Scientist: A phenylalanine sits in a loop of the target, a VanZ family protein from a Nitrospirota bacterium, with several binder side chains gathered around it. Here are the sequences.

Target: MNKKVLYWSATIAYAVLIFLLSSFSGDKTEKLYLFKHSDKLIHLLEYAVLCFLLSKTLSFTLKESVRRYTGLIAIVISLLYAISDEFHQSFVPGRSAEVYDVFADGMGAVLSQIILYIKEVKGDLR

Starting binder, a 93-residue minibinder: NKKNKKNKKEKEEEEEEELLQKPVASIYAVQILIVIYLYLAENADEADDDDDDDEKEEIEELMEIVRKRLAAELAKIFYYLKKYIKLMAKKAA

The two are predicted to dock like this:
Amino acid sequence: MNKKVLYWSATIAYAVLIFLLSSFSGDKTEKLYLFKHSDKLIHLLEYAVLCFLLSKTLSFTLKESVRRYTGLIAIVISLLYAISDEFHQSFVPGRSAEVYDVFADGMGAVLSQIILYIKEVKGDLR
Amino acid sequence: NKKNKKNKKEKEEEEEEELLQKPVASIYAVQILIVIYLYLAENADEADDDDDDDEKEEIEELMEIVRKRLAAELAKIFYYLKKYIKLMAKKAA
Repeated sequence: MNKKVLYWSATIAYAVLIFLLSSFSGDKTEKLYLFKHSDKLIHLLEYAVLCFLLSKTLSFTLKESVRRYTGLIAIVISLLYAISDEFHQSFVPGRSAEVYDVFADGMGAVLSQIILYIKEVKGDLR
Repeated sequence: NKKNKKNKKEKEEEEEEELLQKPVASIYAVQILIVIYLYLAENADEADDDDDDDEKEEIEELMEIVRKRLAAELAKIFYYLKKYIKLMAKKAA
């Protein structure tokens, strides 16, 4: 199985799904929220997964000379995507661009790379 | 005529709400299914590396189930997307 194709496909599909959610959900009702900030948690989780996927995809794609920057590049791309998605939301009826969504997205992206780093350190110590 | 126009607008708003809510569940399902599929693919590779043919076959059976579910949920998303786009195009005209 070609992991490069698999992860590229998954990453693109996941990014498209995030865009679709931003396009369709114009107003989240109280029935959909379990607590006040559940939409921020969803943003964090989505971008943690996206950044993880980007990191894996880049590890199969980038040249060896720059591969050590894979995590940083994944975070930067994730943040750029988050900003572009918030800009897109400003054109969606019933949606507003929120800087706190970008903050939650960024925290998710960073968290994903912290988890990967910890897993790599643990693997090295064994 | 006002009553008829008001009823038509109310019906269109109900159709928009349904079209927006129905694909959302499928989109979240696909997000979860993608993660599950990748997890299974990594485990299948590990089983193959360990020469555990029984475990590899079990994982590949699960991957096929997930793939079929992914196809079904994607079909739902495309169906509602087409209906939503058609409704919005009709509104813009």

How do they meet?

Colleague: That residue is the target's Phe24, and both binder helices reach it. The first helix also runs along a hydrophobic helical face of the target, from Leu21 back to Leu6, and ends with acidic side chains beside the target's Lys3. Every structure and binding effect here is computed, and none is measured.

Scientist: The first round changes the binder's Leu20. Is this binder improved by Leu20Val?

Colleague: It appears so in the prediction, and the variant becomes the parent. In the first helix, leucine rests against the target's Phe24, while valine meets both Phe24 and Lys28. Nearby, the binder's Glu17 and Gln21 reach the target's Lys31 and Leu32, though binder Ile27 and Ile34 lose some contact. The shorter, branched side chain may let the helix settle closer to this region.

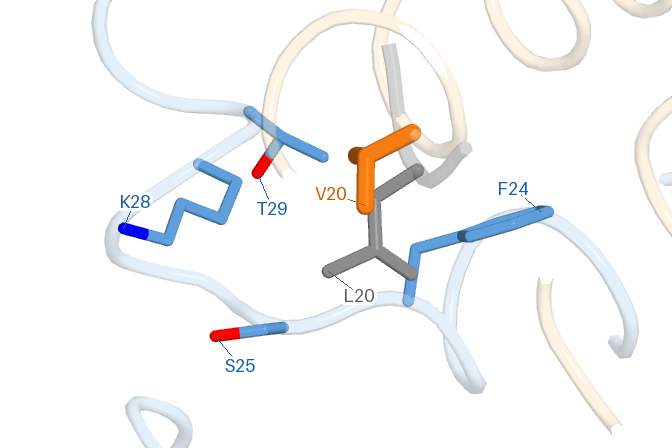
Leu20Val beside target Phe24, Ser25, Lys28 and Thr29, with the old side chain gray, the new one orange and target residues blue. The close-ups each come from a single predicted structure, whose polar contacts are dashed; the description keeps to bonds found in a majority of the models.

Scientist: Does the Pro23Asn variant represent an improvement in binding?

Colleague: Yes, a predicted improvement, and it is the new parent. Both residues lie against the target's Phe24, and the binder's Gln21 even loses a hydrogen bond to the backbone of target Lys28, so contacts don't explain the gain. Proline lacks the backbone NH that a helix uses for hydrogen bonding, and replacing it may relieve strain.

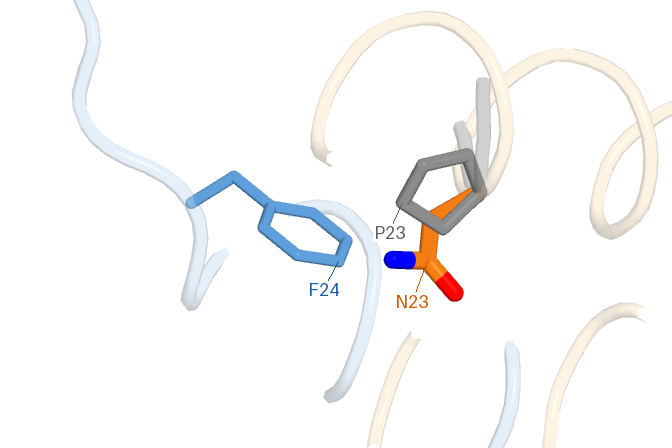
Pro23Asn next to target Phe24.

Scientist: Might the Val20Ile variant be expected to bind more poorly?

Colleague: No, binding should be similar, and the parent keeps valine. Isoleucine touches the same target residues, Phe24 and Lys28. Both side chains branch next to the backbone, unlike leucine, so that shape may matter more than one extra carbon.

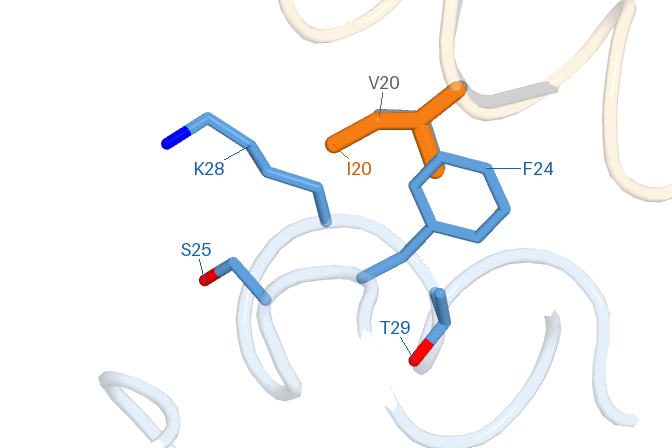
Val20Ile with target Phe24, Ser25, Lys28 and Thr29.

Scientist: Would Gln21Ala + Val24Ser strengthen how the binder grips the target?

Colleague: Yes, the modelled grip is stronger, and both mutations enter the parent. In the first helix, Gln21 lies against the target's Leu32, and Val24 against its Leu21, Phe24 and Leu32. Alanine and serine only graze those residues. Meanwhile, the binder's Glu16 gains a hydrogen bond to target Ser25, despite nearing the like-charged Asp27, and binder Ile27 regains Phe24. Trimming bulk may let the neighbors fit better, but neither mutation can be credited separately.

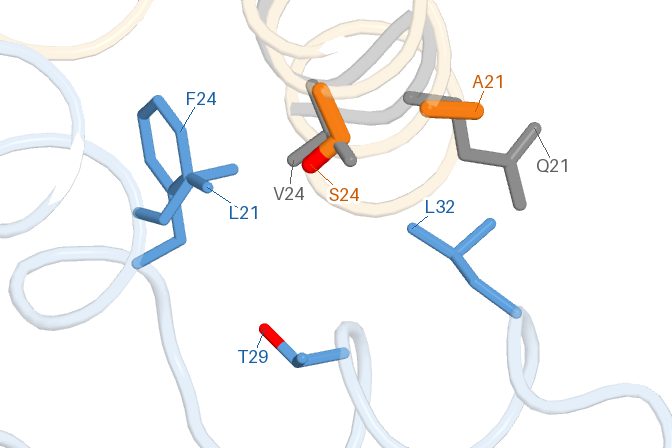
Gln21Ala + Val24Ser facing target Leu21, Phe24, Thr29 and Leu32.

Scientist: Toward the far end of that helix, is the binder improved by Ala41Thr?

Colleague: It appears not; predicted binding is unchanged, so alanine stays. It hardly reaches the target's Met1 and Leu6, whereas threonine makes firmer contact with Leu6. A little more contact at this edge seems to count for little.

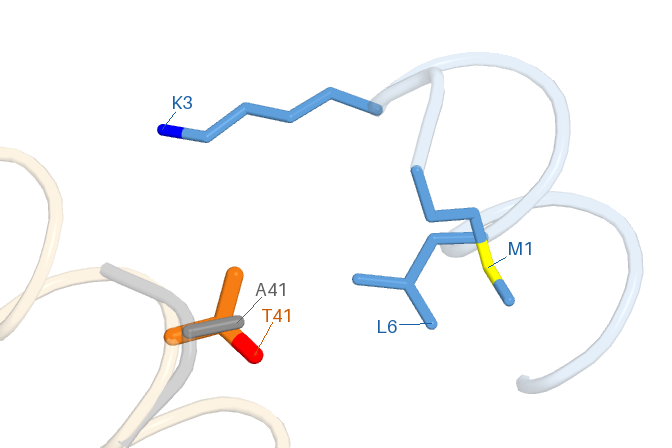
Ala41Thr near target Met1, Lys3 and Leu6.

Scientist: Does Val30Glu represent an improvement?

Colleague: No, a large predicted regression, and it is dropped. Valine, midway along the interface, sits against the target's Leu17. With glutamate, the model cannot place the binder reliably, so there are no new contacts to trust. A likely reason is the cost of stripping water from a charged group to set it against a hydrocarbon surface.

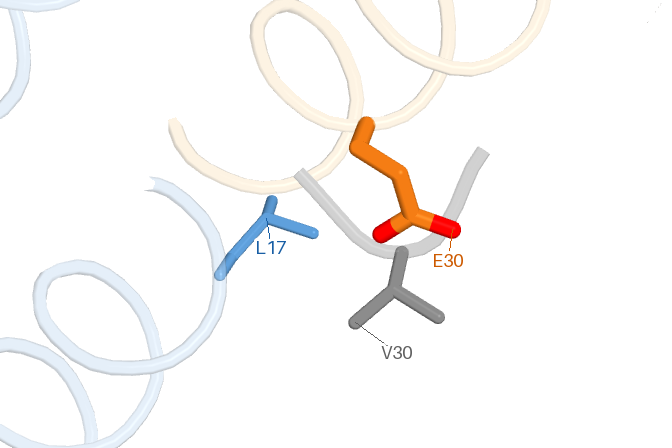
Val30Glu by target Leu17.

Scientist: Might Val20His be expected to bind more poorly?

Colleague: Yes, much poorer binding is expected, so valine remains. Histidine keeps the target's Phe24 and Lys28, reaches Thr29 and Leu32, and hydrogen-bonds to Thr29. But the binder's Glu13 loses its salt bridge to Lys28, and its Glu16 loses the hydrogen bond to Ser25. The ring may displace this stretch of target, costing more than its own contacts repay.

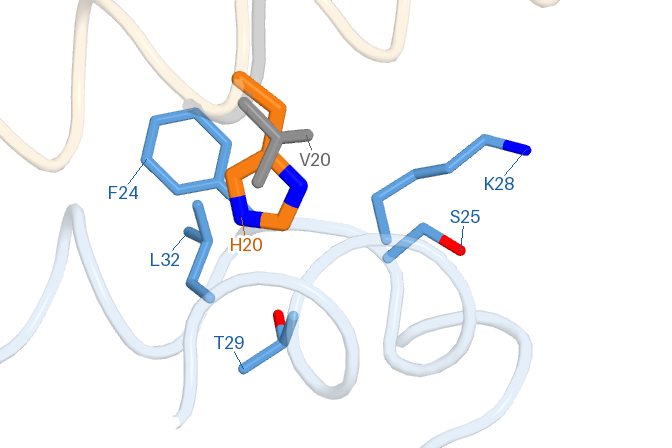
Val20His among target Phe24, Ser25, Lys28, Thr29 and Leu32.

Scientist: Would Ile27Met + Tyr84Leu strengthen the grip?

Colleague: No, the computed grip is far weaker, and neither is kept. Methionine covers the same target residues as isoleucine: Leu17, Leu20, Leu21 and Phe24. In the binder's second helix, Leu84 still touches Phe24, but cannot make tyrosine's hydrogen bonds to the side chain and backbone of target Ser25. The links from binder Glu13 to Lys28 and Glu16 to Ser25 also go. Losing these polar anchors could explain the drop, though the more flexible methionine may contribute.

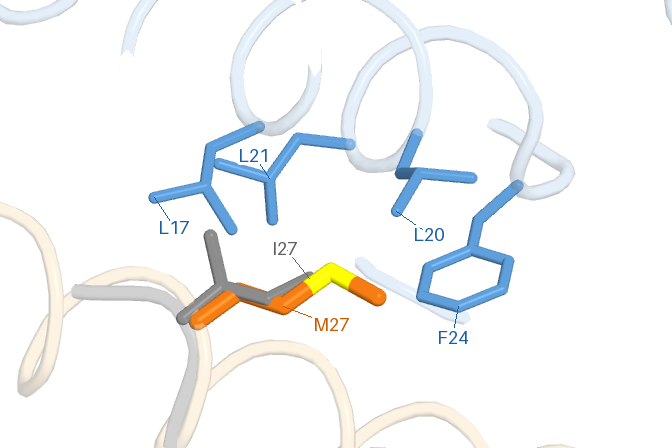
Ile27Met, one mutation of the pair, against target Leu17, Leu20, Leu21 and Phe24.

Scientist: Is the binder improved by Ser24Ile?

Colleague: It appears not; predicted binding worsens, and serine stays. Where serine only skims the surface, isoleucine presses against the target's Leu21, Phe24, Thr29 and Leu32. Yet the binder's Glu16 loses its bond to Ser25, and its Ile27 loses target Leu20. Along with the earlier round that removed valine here, this suggests that bulk holds neighboring contacts apart, even when its chemistry suits the surroundings.

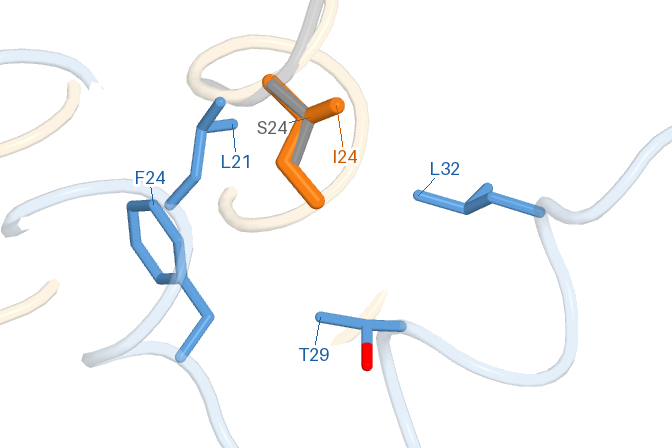
Ser24Ile with target Leu21, Phe24, Thr29 and Leu32.

Scientist: Does Glu57Ala, in the second helix, represent an improvement?

Colleague: No; modelled binding is neither better nor worse, and the parent stands. Neither residue makes lasting contact with the target, which probably explains why removing the charge matters so little.

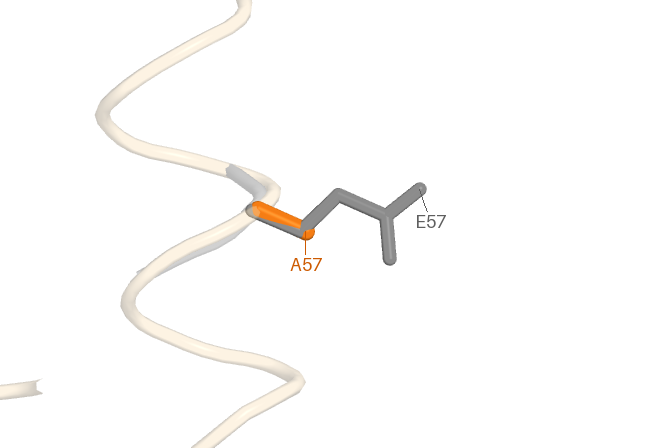
Glu57Ala, with no target residue near enough to be drawn.

Scientist: Might Gln31Phe be expected to bind more poorly?

Colleague: Yes, poorer binding is expected, so glutamine is retained. From the middle of the first helix, it lies along the target's Tyr14 and Leu17 and hydrogen-bonds to Glu46. Phenylalanine spreads further, over Ile18 and Leu21 too, and the variant has a backbone hydrogen bond with Tyr14. However, the ring sits against Glu46 without bonding to it, which may leave that acid short of a partner. The binder's Ile34 gains contacts, while its Ile27 and Leu38 lose some.

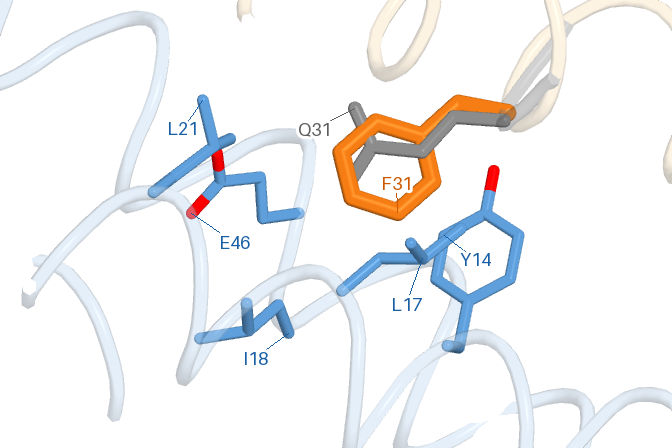
Gln31Phe amid target Tyr14, Leu17, Ile18, Leu21 and Glu46.

Scientist: Would Glu16Ser strengthen the grip?

Colleague: No, it weakens the predicted grip and is set aside. This first-helix glutamate forms a salt bridge with the target's Lys28 and a hydrogen bond with Ser25. Serine still touches Lys28 but makes neither bond, and the binder's Tyr84 loses its hold on Ser25 as well. Relief from the like charge of target Asp27 apparently doesn't compensate.

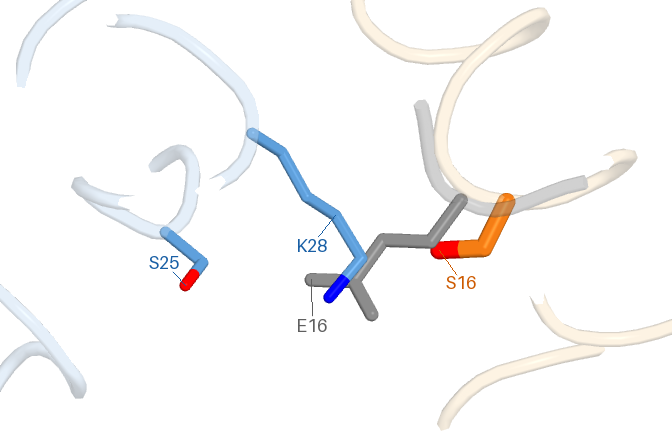
Glu16Ser beside target Ser25 and Lys28.

Scientist: Is the binder improved by Tyr84Glu?

Colleague: It appears not; computed binding worsens, and tyrosine stays. Glutamate scarcely reaches the target's Phe24 and makes none of tyrosine's bonds to Ser25. Again the binder's Glu13 and Glu16 lose their respective links to Lys28 and Ser25. Tyrosine offers a ring for Phe24 and a hydroxyl for hydrogen bonding, and neither replacement supplies both. These polar contacts seem to support one another.

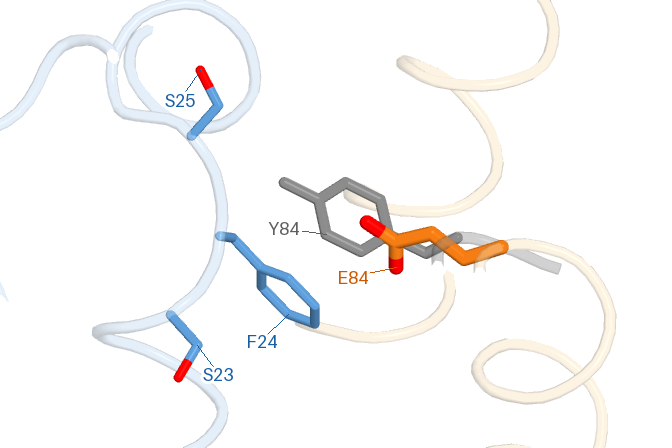
Tyr84Glu near target Ser23, Phe24 and Ser25.

Scientist: Does Ala21Phe represent an improvement?

Colleague: No, predicted binding is about the same, so alanine remains. The ring settles against the target's Leu32, which alanine only brushes, and other contacts hold. This position seems to have room for bulk without rewarding it, unlike the binder's position 24.

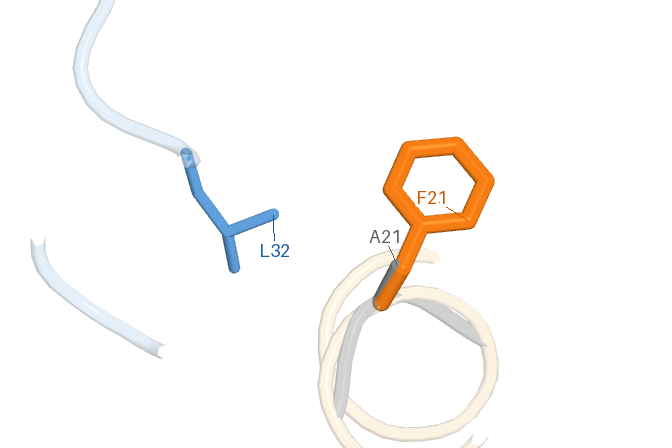
Ala21Phe next to target Leu32.

Scientist: Might Ile27Val be expected to bind more poorly?

Colleague: No, binding should be similar, and the parent keeps isoleucine. Valine no longer reaches the target's Phe24, but still covers its Leu17, Leu20 and Leu21. A branched hydrophobic side chain on that leucine cluster appears sufficient, perhaps because other binder residues already surround Phe24.

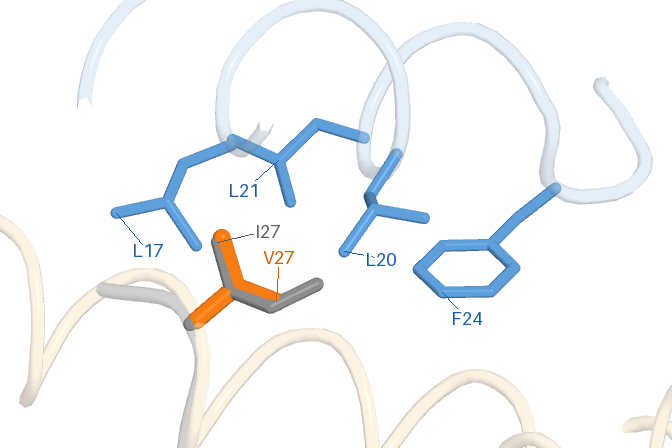
Ile27Val against target Leu17, Leu20, Leu21 and Phe24.

Scientist: Would Tyr37Trp strengthen the grip?

Colleague: No, predicted binding stays roughly where it is, and tyrosine is kept. Late in the first helix, it leans on the target's Leu6, which tryptophan only just meets despite its size. As with Ala41Thr, changing the contact with Leu6 seems to have little effect.

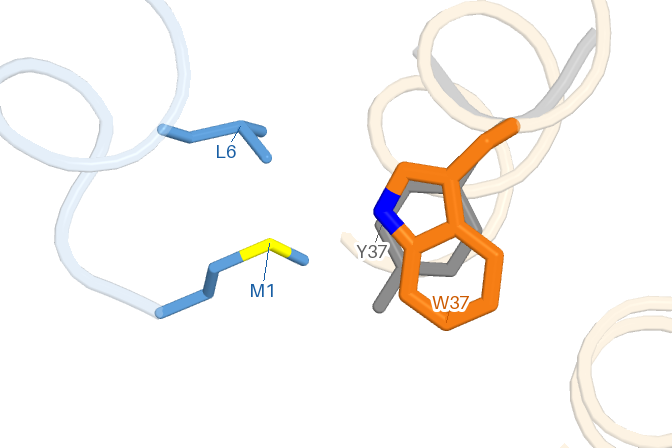
Tyr37Trp near target Met1 and Leu6.

Scientist: Is the binder improved by Ile27Met + Leu38Gln?

Colleague: It appears not; predicted binding worsens sharply, and both are discarded. In the parent, Ile27 covers the leucine cluster and Phe24, while Leu38 nestles against the target's Leu6, Tyr7 and Ala10. The variant has no dependable modelled placement. A polar amide could well disrupt the hydrophobic patch under Leu38, but Ile27Met appears in both sharply weaker pairs and never alone, so the cause remains open.

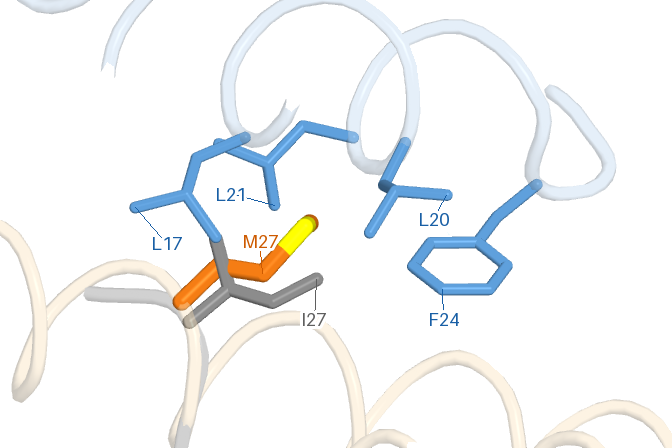
Ile27Met with target Leu17, Leu20, Leu21 and Phe24, shown with the variant laid onto the parent's pose.

Scientist: Which design comes out best overall?

Colleague: The parent carrying Leu20Val + Gln21Ala + Pro23Asn + Val24Ser. It is predicted to bind far better than the starting binder, and its interface is modelled with confidence.

Its sequence is: NKKNKKNKKEKEEEEEEELVAKNSASIYAVQILIVIYLYLAENADEADDDDDDDEKEEIEELMEIVRKRLAAELAKIFYYLKKYIKLMAKKAA

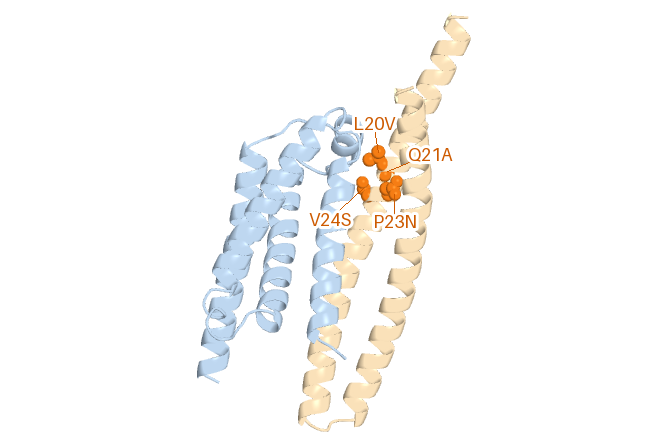
The whole final complex, with the target pale blue, the binder pale orange and side chains that differ from the start as orange spheres.

Scientist: So what does this target want from a binder?

Colleague: The predictions favor a hydrophobic stripe along the target's helix, with polar anchors around it. On the binder, that means isoleucine or valine at 27 and a nonpolar residue at 30, facing the target's Leu17 and its neighbors. Binder Leu38 probably belongs with them, and Gln31 supplies a hydrogen-bond partner for target Glu46.

Around the target's Phe24, they favor valine or isoleucine at binder position 20, asparagine over proline at 23, a small residue at 24, and tyrosine at 84. That tyrosine and binder Glu16 hold target Ser25, while binder Glu13, Glu16 and Glu17 pair with target Lys28 and Lys31. At the other end, binder Glu42 and Asp45 pair with Lys3, though no round tests them.

Binder positions 21, 37, 41 and 57 tolerate the mutations tried. The predictions argue against a charge on the hydrophobic stripe, a ring at 20 or 31, bulk at 24, and any added contact that comes at the price of the bonds to the target's Ser25, Lys28 or Glu46.